# Edits to a nanobody designed against a YCII-related protein

The target is a YCII-related domain-containing protein from Aeromicrobium endophyticum.

Target sequence: MSLFMVQYAYSVGGEERQYVRPKHAGYLASLEESGALVLSGPYADGMGAVFLYRAVDREACESLVRADPFWQGGFVDEWSVREFLVGFGLPDETDRVVVPEGFVFEYPET

Starting nanobody binder, numbered sequentially along the chain: DVQLQASGGGSVQAGGSLRLSCVASQNISSLFALGWYRQVPGSQRERVALINRFGTFYAGSVEGRFTISRDNAKNSIYLQMNNLKPEDSAVYYCRALKPEIYWGQGTQVTVSS

Structure prediction before any mutation:
Amino acid sequence: MSLFMVQYAYSVGGEERQYVRPKHAGYLASLEESGALVLSGPYADGMGAVFLYRAVDREACESLVRADPFWQGGFVDEWSVREFLVGFGLPDETDRVVVPEGFVFEYPET
Amino acid sequence: DVQLQASGGGSVQAGGSLRLSCVASQNISSLFALGWYRQVPGSQRERVALINRFGTFYAGSVEGRFTISRDNAKNSIYLQMNNLKPEDSAVYYCRALKPEIYWGQGTQVTVSS
Repeated sequence: MSLFMVQYAYSVGGEERQYVRPKHAGYLASLEESGALVLSGPYADGMGAVFLYRAVDREACESLVRADPFWQGGFVDEWSVREFLVGFGLPDETDRVVVPEGFVFEYPET
Repeated sequence: DVQLQASGGGSVQAGGSLRLSCVASQNISSLFALGWYRQVPGSQRERVALINRFGTFYAGSVEGRFTISRDNAKNSIYLQMNNLKPEDSAVYYCRALKPEIYWGQGTQVTVSS
């Protein structure tokens, strides 16, 4: 299991998504209960959000993103997935890793 | 997989109207979402309108002036643009989500004052 940091960019504020937010929140709550979601939340400006997923690989993480009602609704203009290595503030000891020498952080294709 | 063909751009005077069309190569009823985006040189694409199972959604700058609609029989979506302003000048693109993202080619809209 690895951790993946996912970020969304919205072009319109959170009011656009207000009626879908209960479905989005319900989806995220189910993932938190199963251990697939470690944390998430919107940026304070309402123009993006962050999700820390636990998945076996990047493809599995992307499948979790594609099942999100906000993503399926087409509200997300751009998004990224990056494997995340916990250095401090551990959510679970099994998630602790050291960033490998030469590791390059990159954004996924949209 | 999904090919999108946008058309209907052109030149109009401010206050005029245009109707953009986007024809999909597959049944649009199976797509998660469809939308219109626009881009001016040197800027990122911005979403103008979106249609999905939850309804229709608009950028604040076009609300009340633009209307997105769909015709499943013609595998098409449309953007009716009324009361056009010079600020609406851009290349307009349609986008489909299934769940992969597909873009159409752009169609130029030019609004002169």

All structures and effects on binding described here are computed predictions, not measurements.

Trial 1. The edit is proline 99 to methionine in the binder's CDR3, where the proline rests against target Arg66 and Trp71. The takeaway is that predicted binding improves greatly, and the variant replaces the starting design as the incumbent. Met99 packs against Arg66 and hydrogen-bonds to it through the backbone, while binder Arg47 gains a salt bridge to target Asp77. Removing proline frees a backbone NH and relaxes the loop, which may permit the new hydrogen bond.

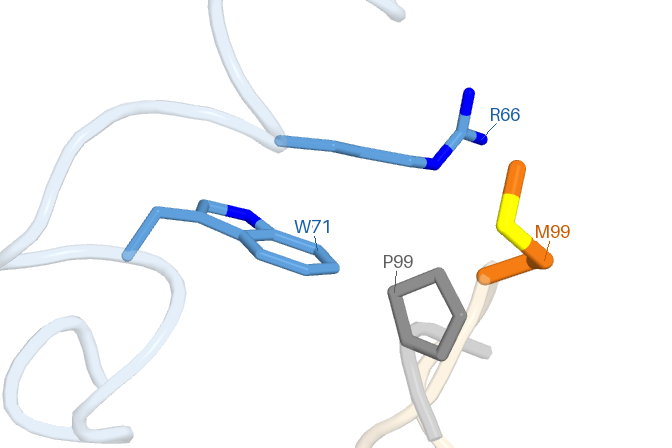
Proline 99 to methionine beside Arg66 and Trp71, with the old side chain gray, the new one orange and target residues blue. The close-ups each come from a single predicted structure, whose polar contacts are dashed; some don't hold up in repeat predictions, and the text doesn't count them.

Trial 2. Asparagine 52 changes to tyrosine in CDR2, and isoleucine 101 to methionine in CDR3. Asn52 packs against target Gly73 and hydrogen-bonds to its backbone; Ile101 grazes target Trp79. The result is likely a far poorer binder than the incumbent, and no reliable pose emerges. A tyrosine ring may be too long to reproduce the close backbone bond, although the two edits cannot be separated.

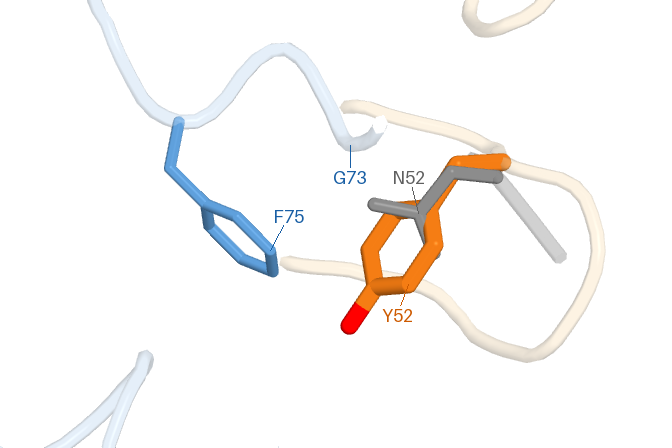
Asparagine 52 to tyrosine, overlaid on the earlier pose near target Gly73 and Phe75.

Trial 3. The edits are phenylalanine 32 to histidine and alanine 33 to glycine in CDR1, phenylalanine 57 to arginine in CDR2, and arginine 95 to proline in CDR3. On the target, Phe32 contacts Trp71 and Gln72, Ala33 brushes Gln72 to Gly74, Phe57 meets Phe75, and Arg95 bonds to the backbone of Val76 and Asp77. With these edits, the binder is expected to bind much less tightly. Its placement becomes uncertain. Proline cannot donate arginine's hydrogen bonds, one plausible cause among several.

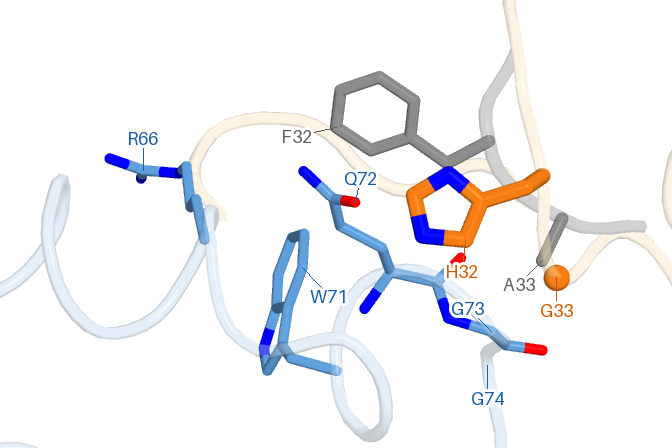
Phenylalanine 32 to histidine and alanine 33 to glycine, overlaid on the earlier pose near target Arg66 and Trp71 to Gly74.

Trial 4. Phenylalanine 32, lying against target Trp71 and Gln72, becomes isoleucine, and CDR3 lysine 98, which only skims Trp71, becomes aspartate. The pair leaves the predicted hold on the target much looser than the incumbent's, with no dependable pose. Branched isoleucine may substitute badly for a flat ring, but the charge reversal could also contribute.

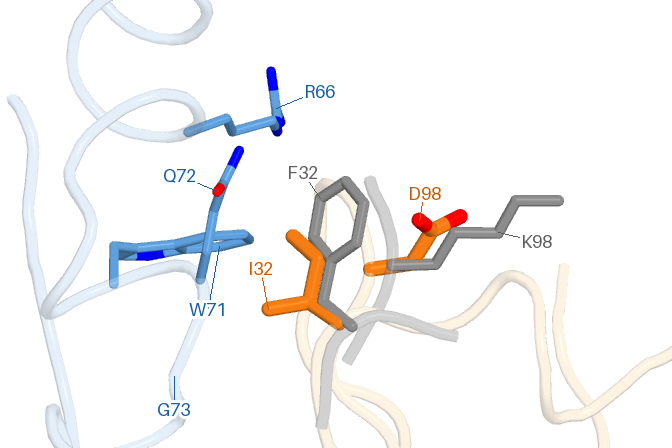
Phenylalanine 32 to isoleucine and lysine 98 to aspartate, overlaid on the earlier pose near target Arg66, Trp71, Gln72 and Gly73.

Trial 5. Asparagine 52, bonded to the target's Gly73 backbone, becomes aspartate, and phenylalanine 57, packed against target Phe75, becomes tryptophan. These edits yield a far looser predicted binder whose position is unresolved. Aspartate keeps asparagine's shape but lacks its donor amide, which would matter if the partner is a backbone carbonyl. The larger ring at 57 may also crowd the interface.

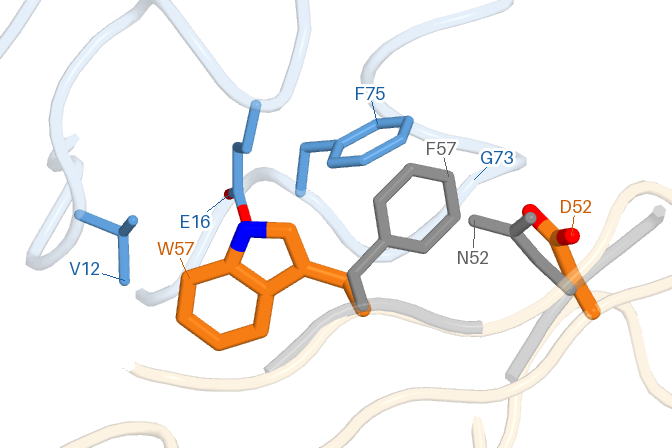
Asparagine 52 to aspartate and phenylalanine 57 to tryptophan, overlaid on the earlier pose near target Val12, Glu16, Gly73 and Phe75.

Trial 6. Phenylalanine 32 changes to arginine, and CDR3 leucine 97 to methionine. Both original residues sit against target Trp71 and Gln72. The variant shows a large loss of predicted affinity and cannot be placed reliably. Two flexible side chains, one charged, may cover this helical patch less well than the ring and branched chain they replace.

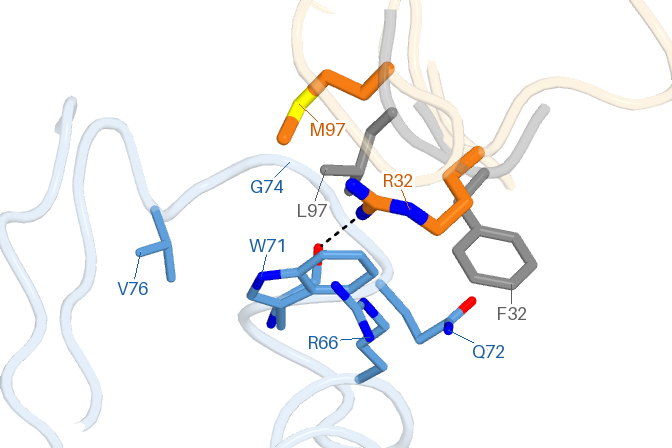
Phenylalanine 32 to arginine and leucine 97 to methionine, with target Arg66, Trp71, Gln72, Gly74 and Val76.

Trial 7. The edits are alanine 33 to tyrosine, CDR2 leucine 50 to methionine, and arginine 95 to histidine. Ala33 lightly touches target Gln72 to Gly74, Leu50 covers Gly74 and Phe75, and Arg95 bonds to the Val76 and Asp77 backbone. Here, predicted binding deteriorates sharply, and no convincing complex forms. Tyrosine may not fit beside the target's glycines, and histidine may fall short of the backbone that arginine reaches.

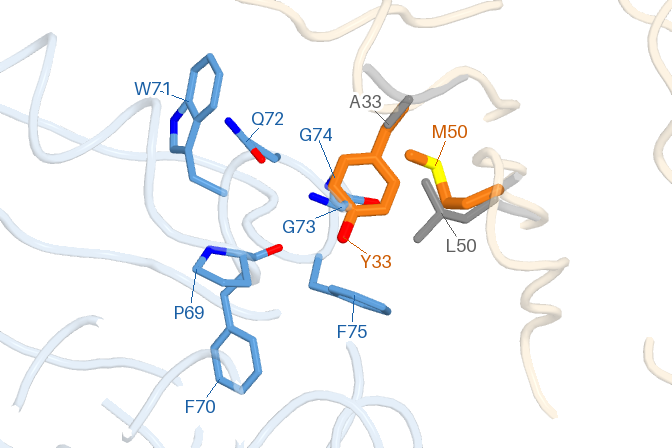
Alanine 33 to tyrosine and leucine 50 to methionine, overlaid on the earlier pose near target Pro69 to Phe75.

Trial 8. Phenylalanine 32 becomes methionine, arginine 95 becomes tyrosine, and leucine 97 becomes glycine. Phe32 and Leu97 share target Trp71 and Gln72, while Arg95 holds the nearby backbone. This is likely a much poorer binder than the incumbent, and its pose is indeterminate. The combination plausibly strips packing from the helix while disrupting the backbone bonds.

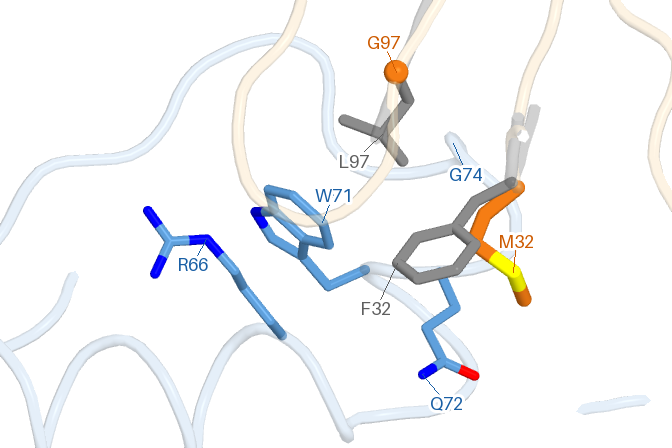
Phenylalanine 32 to methionine and leucine 97 to glycine, overlaid on the earlier pose near target Arg66, Trp71, Gln72 and Gly74.

Trial 9. Phenylalanine 32, on target Trp71 and Gln72, becomes tyrosine, and CDR2 arginine 53, hydrogen-bonded to Gln72, becomes glutamate. With these edits, the binder is expected to bind more tightly, and it becomes the incumbent. Tyr32 keeps the Gln72 packing but loses Trp71, and Glu53 makes no lasting contact. Binder Arg47 adds a backbone hydrogen bond with target Ser11. The Arg53 bond appears dispensable, but the contacts do not clearly explain the gain.

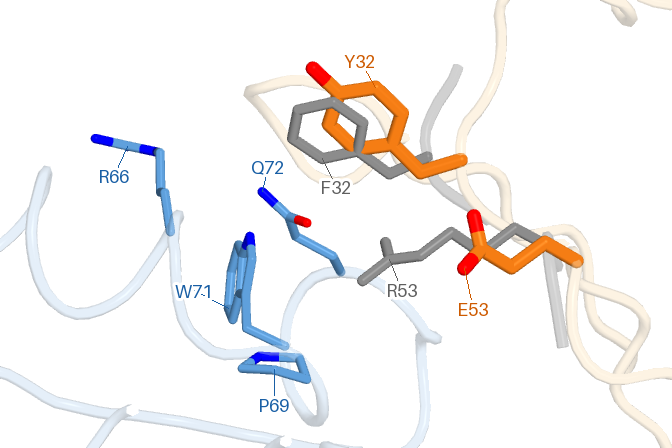
Phenylalanine 32 to tyrosine and arginine 53 to glutamate, with target Arg66, Pro69, Trp71 and Gln72.

Trial 10. Phenylalanine 54 in CDR2, which lies on the helical target residues Val20 and Lys23, becomes tryptophan. The edit leaves the predicted hold about as it was, so the incumbent stays. Trp54 retains both contacts and also reaches target Phe75. The site seems to have room for a larger ring without rewarding it.

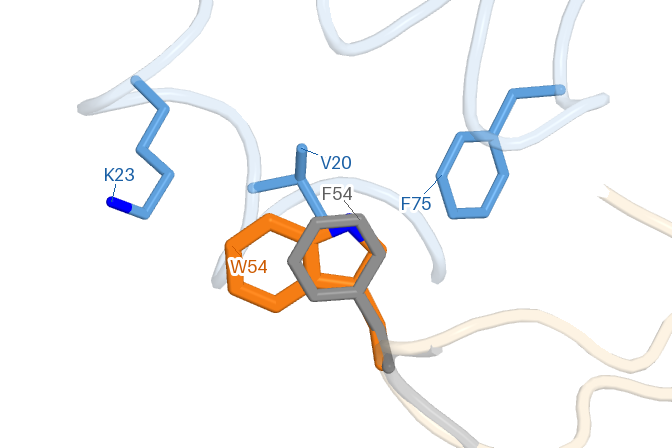
Phenylalanine 54 to tryptophan, with target Val20, Lys23 and Phe75.

Trial 11. The edits are tyrosine 32 to phenylalanine, phenylalanine 57 to glycine, arginine 95 to lysine, and isoleucine 101 to phenylalanine. On the target, Tyr32 contacts Gln72, Phe57 contacts Glu16 and Phe75, Arg95 bonds to the Val76 and Asp77 backbone, and Ile101 grazes Trp71 and Trp79. The set yields a much looser predicted binder, and the incumbent is retained. Phe32 regains Trp71, and Phe101 packs against Trp71, Asp77 and Trp79. However, Gly57 has no stable contact and Lys95 keeps only the Asp77 bond. These losses probably outweigh the added packing.

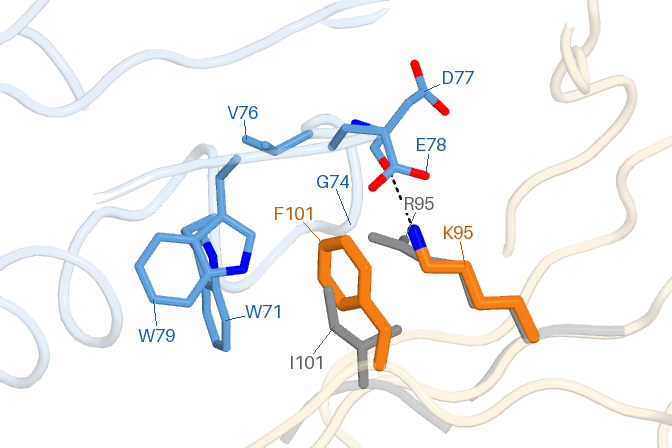
Isoleucine 101 to phenylalanine and arginine 95 to lysine, with target Trp71, Gly74 and Val76 to Trp79.

Trial 12. Alanine 33, in slight contact with target Gln72, Gly73 and Gly74, becomes glutamine. Predicted affinity falls steeply, and no trustworthy pose remains. This lone edit suggests that alanine's light contact reflects a narrow space rather than room to grow, consistent with the tyrosine variant in trial 7.

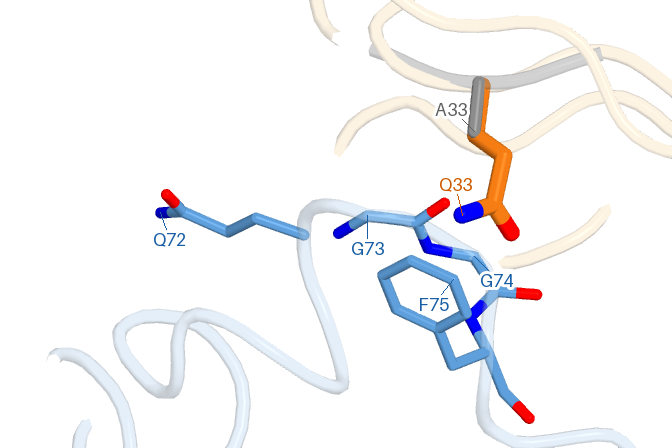
Alanine 33 to glutamine, overlaid on the earlier pose near target Gln72 to Phe75.

Trial 13. Leucine 50, seated on Gly74 and Phe75 in a target loop, becomes tyrosine. The takeaway is that predicted binding deteriorates greatly, with no settled pose. Glycine lets a partner approach the backbone closely, so the fit here probably depends on leucine's compact, branched shape, which neither tyrosine nor the earlier methionine shares.

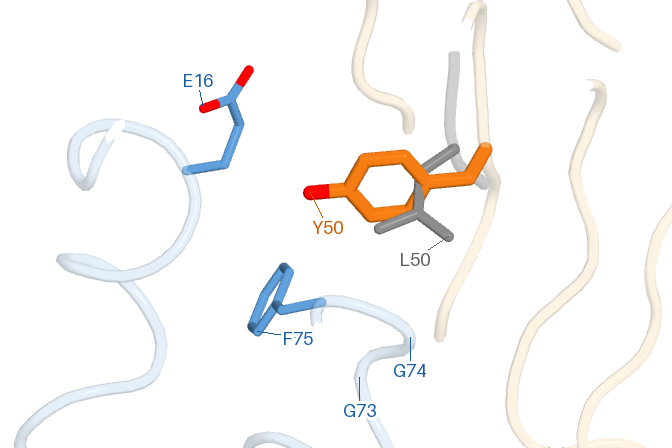
Leucine 50 to tyrosine, with target Glu16, Gly73, Gly74 and Phe75.

Trial 14. Tyrosine 32 and phenylalanine 54 each become tryptophan, leucine 97 becomes valine, and CDR3 glutamate 100 becomes aspartate. On the target, Tyr32 touches Gln72, Phe54 touches Val20 and Lys23, Leu97 touches Trp71 and Gln72, and Glu100 forms a salt bridge with Arg66. The variant is likely a better binder than the incumbent and replaces it. Trp32 spans Trp71 and Gln72, whereas Val97 only brushes Trp71 and Gly74. Trp54 and Asp100 preserve their predecessors' contacts, and binder Ala33 now packs against Gly73. The larger ring at 32 and smaller residue at 97 may complement each other, but no single edit can be credited.

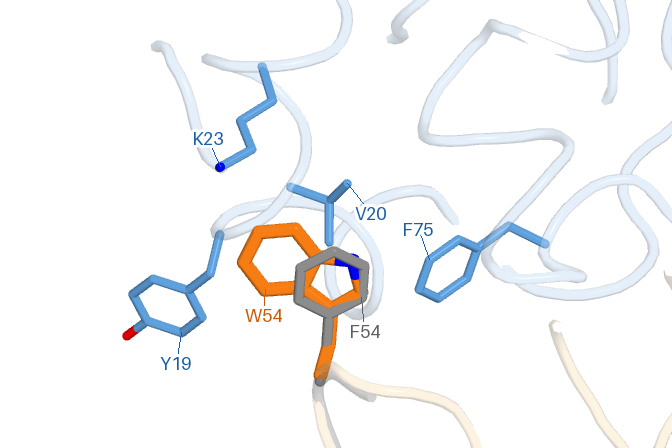
Phenylalanine 54 to tryptophan, with target Tyr19, Val20, Lys23 and Phe75.

Trial 15. The edits are tryptophan 32 to lysine, alanine 33 to leucine, and leucine 50 to tyrosine. The original residues together cover the target from Trp71 to Phe75. With these edits, the binder is expected to bind far less tightly, and its orientation is uncertain. Tyr50 alone has this effect in trial 13 and may suffice here, although crowding at 33 and loss of the ring at 32 could add to it.

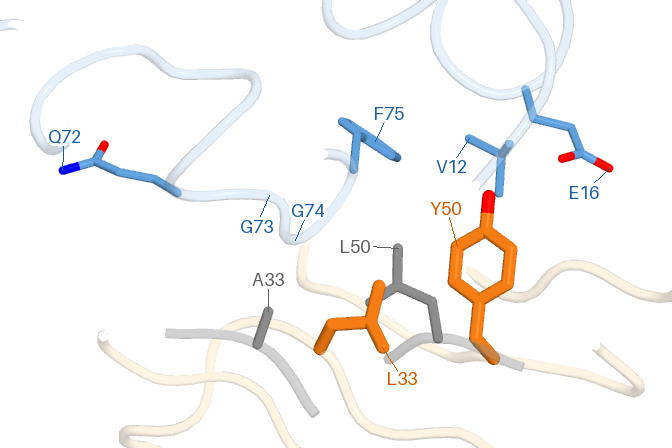
Leucine 50 to tyrosine and alanine 33 to leucine, with target Val12, Glu16 and Gln72 to Phe75.

Trial 16. Tryptophan 32 becomes tyrosine, lysine 98 becomes glycine, and methionine 99 becomes serine. Trp32 lies on target Trp71 and Gln72, Lys98 skims Trp71, and Met99 packs against Arg66 and bonds to it through the backbone. These edits leave the predicted hold tighter, and the variant becomes the incumbent. Tyr32 retains Gln72, Gly98 still skims Trp71, and Ser99 keeps the backbone bond without the packing. Binder Trp54 gains target Tyr19 and Val97 gains Gln72, while Arg47 loses several polar contacts, including its Asp77 salt bridge. The source of the gain is unclear, but the backbone bond at 99 appears to matter more than methionine's bulk.

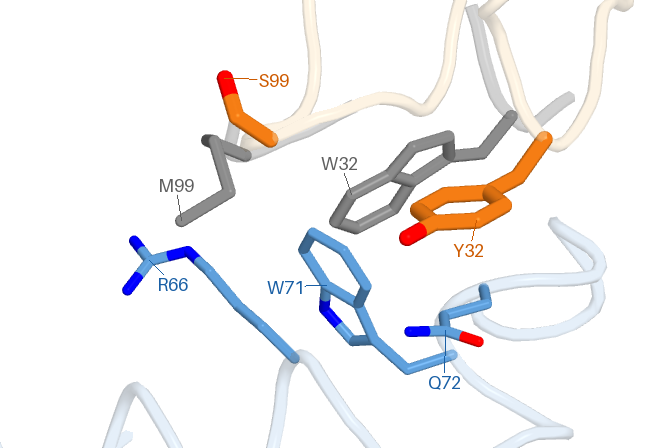
Tryptophan 32 to tyrosine and methionine 99 to serine, with target Arg66, Trp71 and Gln72.

This last incumbent is the best design overall, with a confidently modelled interface and far stronger predicted binding than the start. It carries Tyr32, Glu53, Trp54, Val97, Gly98, Ser99 and Asp100.

Final sequence: DVQLQASGGGSVQAGGSLRLSCVASQNISSLYALGWYRQVPGSQRERVALINEWGTFYAGSVEGRFTISRDNAKNSIYLQMNNLKPEDSAVYYCRAVGSDIYWGQGTQVTVSS

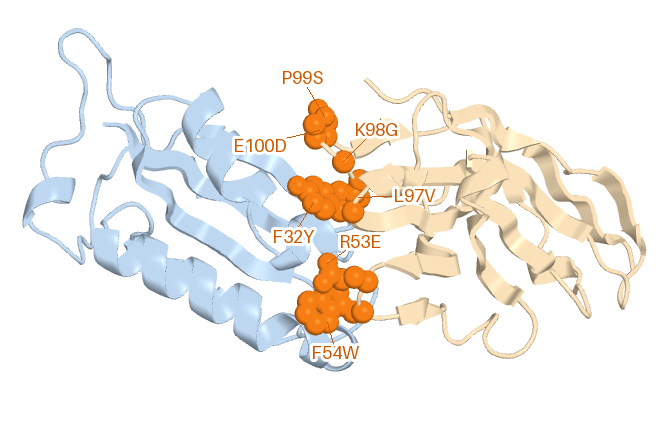
The final complex, with the target pale blue, the binder pale orange and side chains that differ from the start as orange spheres.

The predictions favor a binder that fits closely around the target's Trp71 to Asp77 stretch. At its center, they favor small Ala33 and hydrogen-bonding Asn52 against Gly73, Leu50 on Gly74 and Phe75, and Arg95 reaching the Val76 backbone. Around this core, they favor phenylalanine, tyrosine or tryptophan at binder position 32 against Gln72, leucine or valine at 97 near Trp71, Phe57 on Glu16 and Phe75, and phenylalanine or tryptophan at 54 on Val20 and Lys23. Target Arg66 is best met by a backbone hydrogen bond from a non-proline residue at 99 and an acidic side chain at 100. In the binder's framework, Tyr37 bonds to target Asp77 and Arg47 pairs with target Glu16, although neither is tested by an edit.

The clearest things to avoid are glutamine at 33 and tyrosine at 50, each sufficient to spoil the predicted complex, and proline at 99. Replacing Asn52, Phe57 or Arg95, or placing histidine or a non-aromatic residue at 32, also accompanies large predicted losses, but that evidence comes only from combined edits.